Fitting a nanobody to a pentapeptide repeat protein

The target is a pentapeptide repeat family protein from Microcystis, possibly one domain of it: MLPADLKGANLEGANLEKVYLCGADLQGANLQGANLEGALIDGANLTGANLSHSILKNSRLIAANFQGANLKYANLENALVDHANLGYIN
The starting binder is a nanobody, and both chains are numbered sequentially from their first residue: EVQLVESGGGLVQPGGSLRLSCVGSGRTFDIIVTGWYRQAPGQEPEFLARIDWKGSTYYADSVKGRFTISRDLAKSTVYLQMDYLKPEDTAVYYCNALASGFRGNAWGQGTQVTVSS

In silico complex, binder last:
Amino acid sequence: MLPADLKGANLEGANLEKVYLCGADLQGANLQGANLEGALIDGANLTGANLSHSILKNSRLIAANFQGANLKYANLENALVDHANLGYIN
Amino acid sequence: EVQLVESGGGLVQPGGSLRLSCVGSGRTFDIIVTGWYRQAPGQEPEFLARIDWKGSTYYADSVKGRFTISRDLAKSTVYLQMDYLKPEDTAVYYCNALASGFRGNAWGQGTQVTVSS
């Protein structure tokens, strides 16, 4: 499966519920307020992404890279974050 | 569900132009990002361009300045205008749509582009 290239994409407020984004390049993407409930995001590059106010409830984030990402007010209820890189997050 | 069909491929001389179309059907209002990719035999797939739901575009360095992505929302169609084509542009070209839901990553069947003198 080819991973999506979404570097710098403007996804503010987007409905990404249950989307398949495993391995995707989301570096620097604007995901402020996006609905990612139930999304599959394992191994994705979210370095520097803005996920503030996003909904990540029940998502899968195994080994995802959140270095420098903004997660302020994000809802991570029941998210699977094993091995995720959470350095320097907000 | 979203279904995608590419068209507009064909044989073209080096330096020529083609416009590819990606026509969506089904739940096209759920589409957030549409992109173009290509794959030559024996090569890994290559991202080319994308357009998001707000109309912002992004291009791979390999095609920047030669390829232009655009859309016609009324026709649920995304285009790839390809100018100054080179033999190395020979590949099967695919469109992809990221949409919400379980099947939010739809692919077309591909259209062949052959650049040959």
Every structure and every binding effect described here is computed; none has been measured.

Step 1
Problem: Is complex formation with the target favoured or disfavoured by K54R and G101S, made together in the starting design?
Solution: Disfavoured, by prediction, so neither replacement is kept. Position 54 sits in CDR2 and position 101 in CDR3. K54R keeps a positive charge, while G101S adds a small polar side chain. The model finds no reliable placement for the binder before or after, so contacts cannot explain the drop.

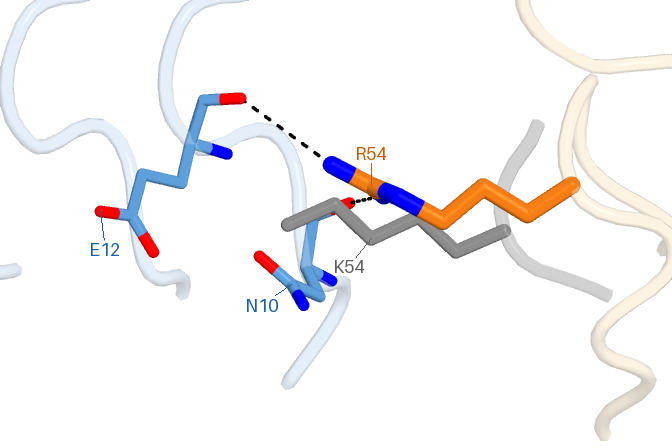
Close-up of K54R with target N10 and E12; the old side chain is gray, the new one orange and the target's residues blue. The close-ups each come from a single predicted structure, whose polar contacts are dashed; the description keeps to bonds found in a majority of the models.

Step 2
Problem: Do K54R, G101Y, F102Y and R103Y, made together in the starting design, reduce the binder's affinity for the target?
Solution: No, predicted affinity seems to increase, and all four are carried forward. The binder now has a modelled place on the target. In CDR2, R54 hydrogen-bonds to the backbone of target N10 and rests against that residue. In CDR3, Y101 packs on target E17 and hydrogen-bonds with it, through both side chain and backbone. Y102 pairs backbone to backbone with Y20, and Y103 lies on K18 and L40 while hydrogen-bonding to the backbone of G38. Tyrosine probably suits this mixed surface because it offers both a ring and a hydroxyl. The four arrive together, so none can be credited alone.

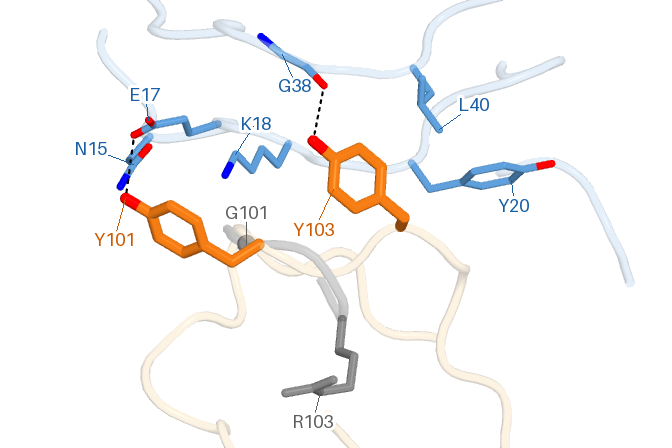
Close-up of G101Y and R103Y with target N15, E17, K18, Y20, G38 and L40.

Step 3
Problem: Do V33Y and G104I reduce binding to the target?
Solution: Yes, the prediction is a large reduction, and the working design stays as it was. V33, in CDR1, packs on target L6, and G104, in CDR3, only grazes Y20. With both replaced, the modelled placement is lost. Both new side chains are much bulkier, which may crowd the interface, but the pair cannot be separated.

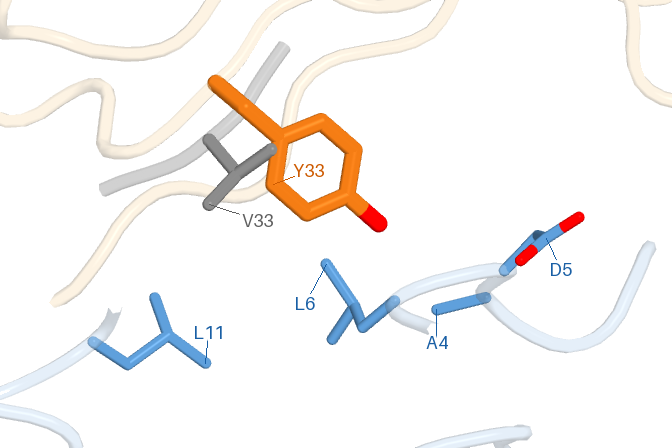
Close-up of V33Y with target A4, D5, L6 and L11.

Step 4
Problem: I'm planning to introduce I32L and Y101E. What happens to binding?
Solution: Binding decreases sharply, according to the model, and the working design is unchanged. I32, in CDR1, packs on target L16, while Y101 holds E17 through its ring, its side chain and its backbone. No dependable pose survives. Y101E probably hurts by placing a negative charge near the negative E17. I32L is a milder change, and its share is unknown.

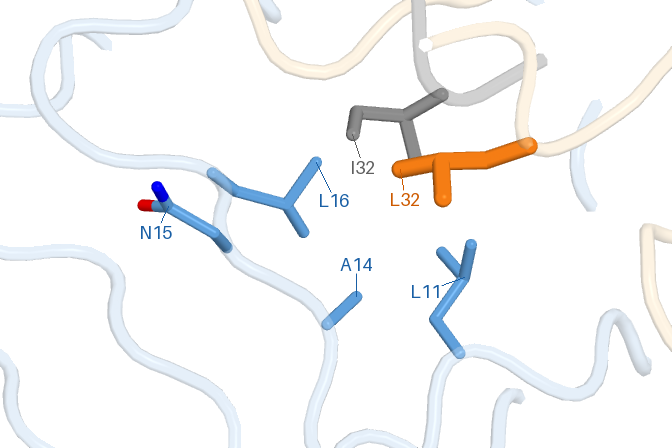
Close-up of I32L with target L11, A14, N15 and L16.

Step 5
Problem: Is complex formation favoured or disfavoured by I32M, R54K, Y58F and N105D?
Solution: Strongly disfavoured, the model predicts; none is kept. Before the change, I32 packs on target L16, R54 bonds to the backbone of N10, Y58 in CDR2 brushes K7, and N105 in CDR3 brushes L2 and Y20. Afterwards the binder has no trustworthy position. Each replacement is fairly conservative in size, and the contacts do not show which one does the damage.

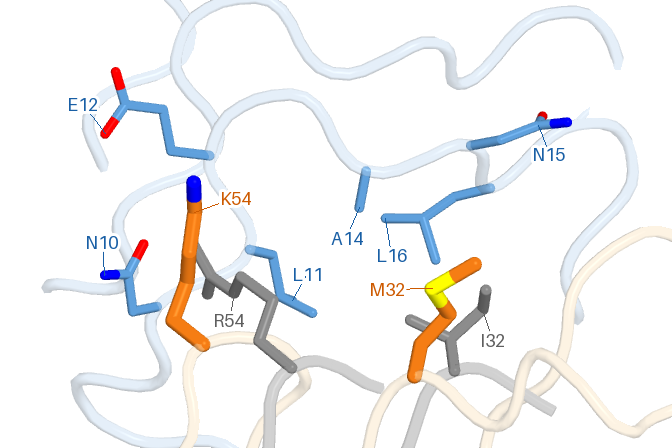
Close-up of I32M and R54K with target N10, L11, E12, A14, N15 and L16.

Step 6
Problem: Do I32T, V33F, R54S and Y101K reduce the binder's affinity for the target?
Solution: Yes, predicted affinity seems to fall a long way, and the working design stands. The replacements touch four contact points at once: I32 on target L16, V33 on L6, R54 at N10 and Y101 at E17. None of these contacts can be modelled with confidence afterwards. One likely cost is Y101's ring, which lysine cannot replace even though its positive charge should suit E17.

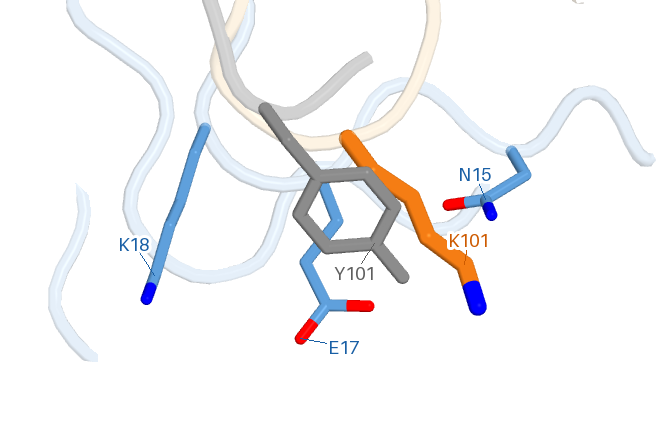
Close-up of Y101K, laid onto the earlier design's pose, with target N15, E17 and K18.

Step 7
Problem: Do I32E, N96V, Y102H and Y103W reduce binding to the target?
Solution: Yes, a large reduction is predicted, and nothing is carried forward. I32 packs on target L16, Y102 pairs with Y20 through its backbone, and Y103 covers K18 and L40. N96, in CDR3, has no lasting contact with the target. The placement disappears with all four changed. I32E probably contributes, since it puts a charge against a greasy leucine, but the other three could matter too.

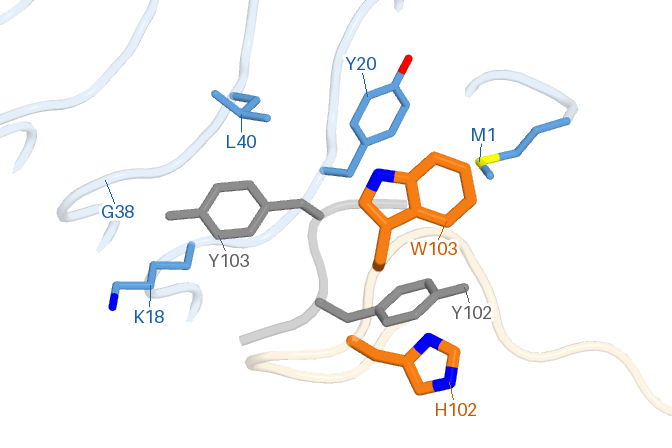
Close-up of Y103W and Y102H with target M1, K18, Y20, G38 and L40.

Step 8
Problem: I'm planning to introduce Y58N, Y101F, Y102W and G104D. What happens to binding?
Solution: Binding is predicted to decrease greatly, and the working design remains. Y58 and G104 make only light contact, with target K7 and Y20, and Y102's bond to Y20 runs through the backbone. Y101 does more, packing on E17 and bonding to it. Y101F keeps the ring but has no hydroxyl for the side-chain hydrogen bond, a plausible part of the loss. The group leaves no pose to check this against.

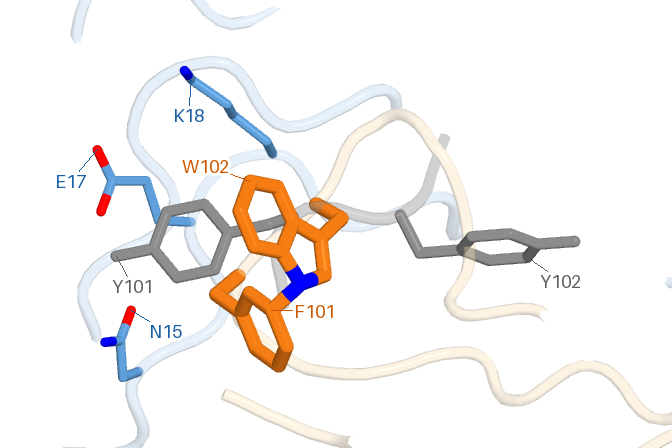
Close-up of Y101F and Y102W with target N15, E17 and K18.

Step 9
Problem: Is complex formation favoured or disfavoured by D52E and A99I?
Solution: Favoured, by prediction, and both join the working design. D52, in CDR2, only skims target N10. E52 packs on A9 and hydrogen-bonds to the backbone of N10, probably because the same charge sits on a longer side chain. In CDR3, I99 touches V19 as lightly as A99 did. Nearby, W53 trades L11 for G13, and Y102 gains a backbone pairing with K18. The contacts point towards D52E, but the two replacements are not tested apart.

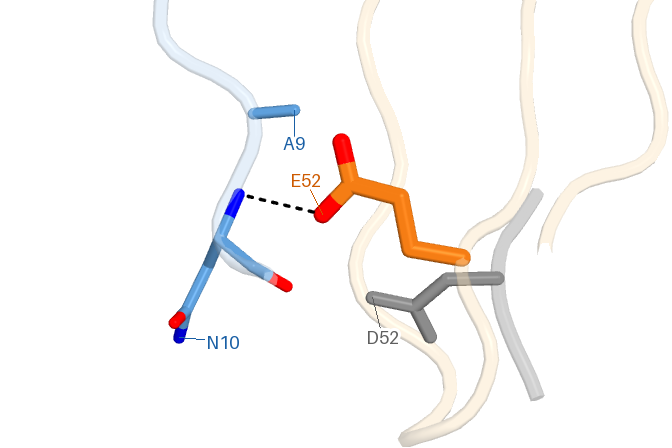
Close-up of D52E with target A9 and N10.

Step 10
Problem: Do R54Y and G104I reduce the binder's affinity for the target?
Solution: Yes, predicted affinity seems to drop heavily, so both are left out. This time the pose can be read. R54 now hydrogen-bonds to the backbone of target E12, whereas Y54 merely grazes E12 and G13. I104 grazes Y20, just as G104 does. Elsewhere W53 loses its packing on G13 and A14, and Y101 loses its side-chain bond to E17. R50, in CDR2, gains a salt bridge with D5, which apparently does not make up for the losses.

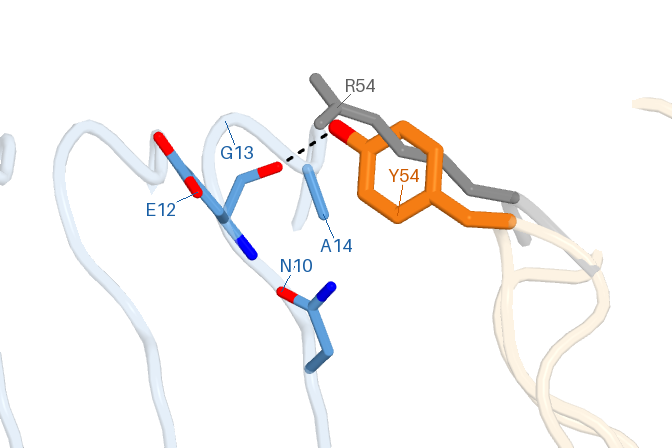
Close-up of R54Y with target N10, E12, G13 and A14.

Step 11
Problem: Do I99L, S100I, Y103D and N105S reduce binding to the target?
Solution: Yes, by a wide margin in the prediction, and the working design is kept. All four positions are in CDR3. S100 hydrogen-bonds to the backbone of target N15, Y103 packs on K18, V19 and L40, N105 packs on M1, and I99 barely meets V19. No firm placement remains. S100I probably costs something, because isoleucine's side chain cannot hydrogen-bond, though the blame is shared among four.

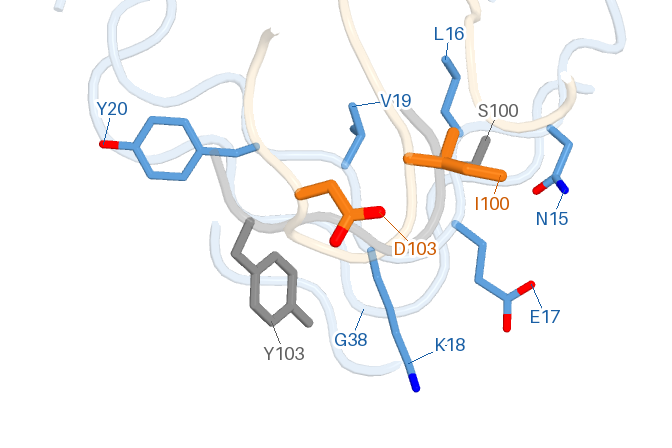
Close-up of S100I and Y103D with target N15, L16, E17, K18, V19, Y20 and G38.

Step 12
Problem: I'm planning to introduce R50Q and S100K. What happens to binding?
Solution: Binding decreases severely in the model, and neither replacement is adopted. R50 hydrogen-bonds to the backbone of target D5 and K7 and packs on L6 and A9. S100 bonds to the backbone of N15. Both sets of contacts vanish along with the pose. Glutamine is shorter than arginine and uncharged, so it may not span the same ground, but S100K could be equally responsible.

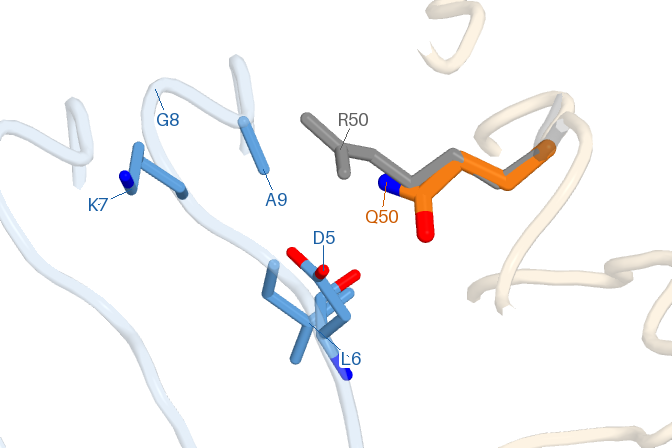
Close-up of R50Q, laid onto the earlier design's pose, with target D5, L6, K7, G8 and A9.

Step 13
Problem: Is complex formation favoured or disfavoured by R50I, R54N, I99Y and Y101E?
Solution: Heavily disfavoured, the model predicts, and the working design does not change. R50 grips the backbone of target D5 and K7, R54 that of E12, and Y101 bonds to N15 and E17. I99 adds only a light touch on V19. After the change, none of this can be placed. Isoleucine at 50 has no polar group to replace arginine's hydrogen bonds, which probably hurts, but three other replacements come with it.

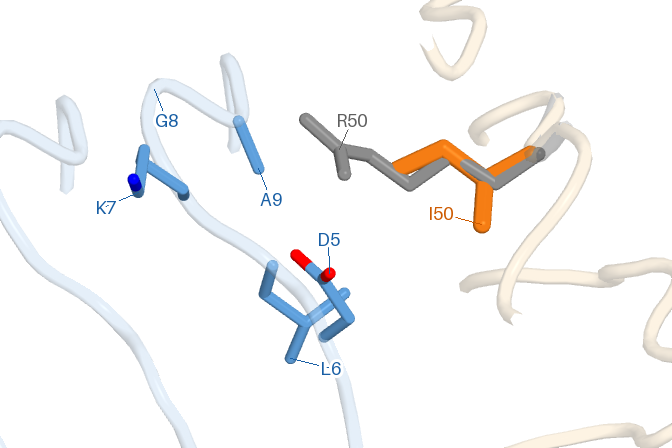
Close-up of R50I, laid onto the earlier design's pose, with target D5, L6, K7, G8 and A9.

Step 14
Problem: Do R50K, Y101L, Y103R and G104N reduce the binder's affinity for the target?
Solution: Yes, predicted affinity seems much lower, and all four are dropped. R50K keeps the positive charge near target D5. Y101L and Y103R, however, remove two rings that pack on E17, K18, V19 and L40, a likely source of trouble. G104 has only a faint contact with Y20 to lose. With no settled pose, the shares cannot be divided.

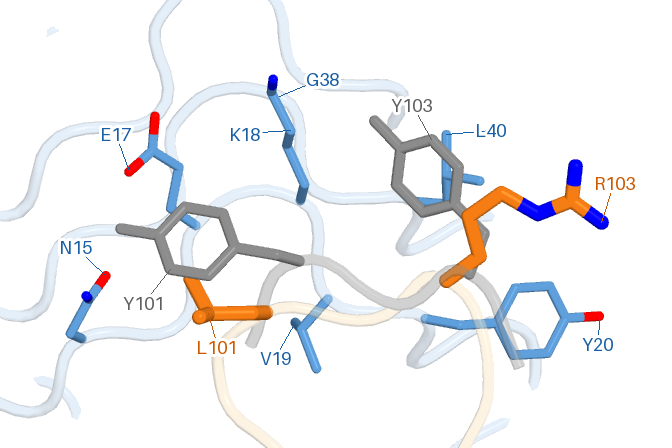
Close-up of Y103R and Y101L with target N15, E17, K18, V19, Y20, G38 and L40.

Step 15
Problem: Do E52T, L98V, Y102F and G104A reduce binding to the target?
Solution: Yes, the predicted reduction is large, and the working design holds its place. E52 packs on target A9 and bonds to the backbone of N10; L98, in CDR3, packs on V19 and L21. Y102 pairs with K18 through its backbone, and G104 skims Y20. The model loses its hold on all of them. Threonine is shorter than glutamate and uncharged, so E52T may forfeit the A9 and N10 contacts, but it is not tested alone.

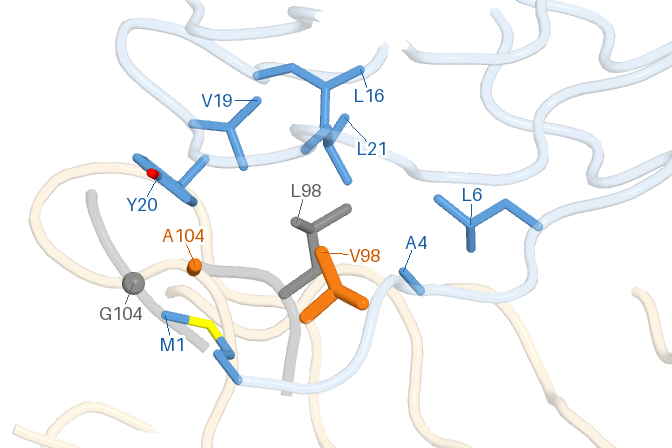
Close-up of L98V and G104A with target M1, A4, L6, L16, V19, Y20 and L21.

Step 16
Problem: I'm planning to introduce F29S and G104S. What happens to binding?
Solution: Binding increases, according to the prediction, and both replacements are carried forward. Position 29, in CDR1, has no lasting contact with the target before or after, and S104 grazes Y20 as G104 did. The changes appear elsewhere. R50 gains a salt bridge with D5, and Y103 gains a backbone pairing with K18. Meanwhile Y102 loses its own pairing with K18, and Y101 loses its side-chain bond to E17 and its packing on K18. The contacts do not say why the balance improves.

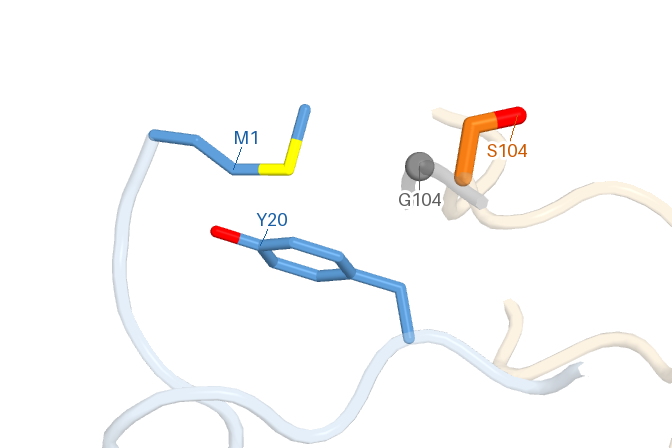
Close-up of G104S with target M1 and Y20.

Step 17
Problem: Is complex formation favoured or disfavoured by R54F and Y101F?
Solution: Strongly disfavoured, by prediction, and the working design is retained. R54 only brushes target E12 by now, and F54 does the same. F101 keeps its packing on E17 and its backbone pairing there, but loses the hydrogen bond to N15, as expected without a hydroxyl. W53 also loses G13, and S100 loses its bond to the backbone of N15. Y101F looks the likelier culprit, though the two are not separated.

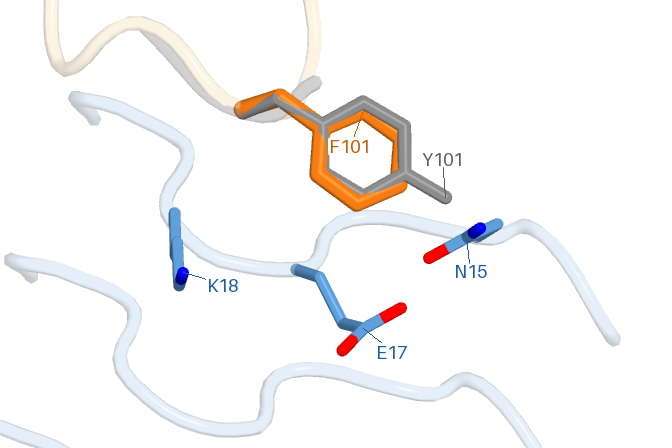
Close-up of Y101F with target N15, E17 and K18.

The best design overall is the one from step 16. It is predicted to bind far better than the start, through an interface modelled with moderate confidence. It differs from the start by F29S, D52E, K54R, A99I, G101Y, F102Y, R103Y and G104S: EVQLVESGGGLVQPGGSLRLSCVGSGRTSDIIVTGWYRQAPGQEPEFLARIEWRGSTYYADSVKGRFTISRDLAKSTVYLQMDYLKPEDTAVYYCNALISYYYSNAWGQGTQVTVSS

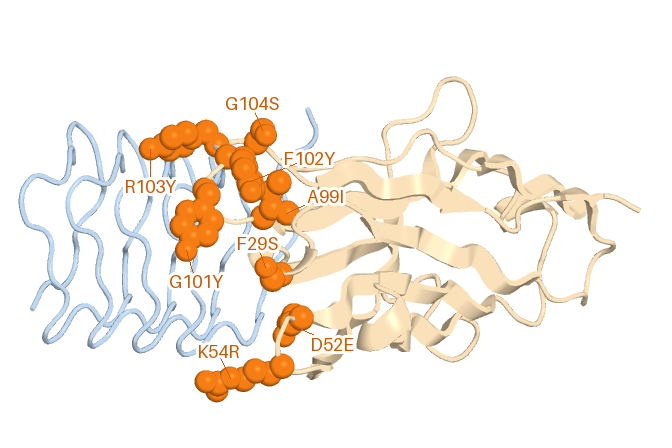
The whole final complex, with the target pale blue, the binder pale orange and the side chains that differ from the start shown as orange spheres.

What does this target want from a binder? The predictions favor a greasy patch in CDR1, with I32 on target L16 and V33 on L6. Polar, charged or bulkier side chains there appear only in losing groups, as do the milder I32L and I32M. In CDR2 they favor a long, positive R50 reaching D5, K7, L6 and A9, and a long, negative E52 at A9 and N10. W53, never replaced, packs on G13 and A14.

In CDR3, position 101 seems to want tyrosine's ring and hydroxyl together: E, K, L and F all appear in losing groups. Y103 offers a ring to K18 and L40, and W, D and R fare no better there. S100 suits the backbone of N15, and L98 fills in against L21. Framework residues Y37, P45, F47 and W107 support the edge at L2 and D5.

Some positions stay uncertain. R54 belongs to the working design from step 2 onward, but its contact fades to a light touch, and K54R also sits in the losing pair of step 1. At 104, serine is accepted while I, D, N and A appear only in losing groups, with little contact to explain it. The predictions favor avoiding a negative charge beside E17, a charge against L16, and shortened side chains at 50 and 52. Because every step changes at least two residues, these remain leads to test one at a time.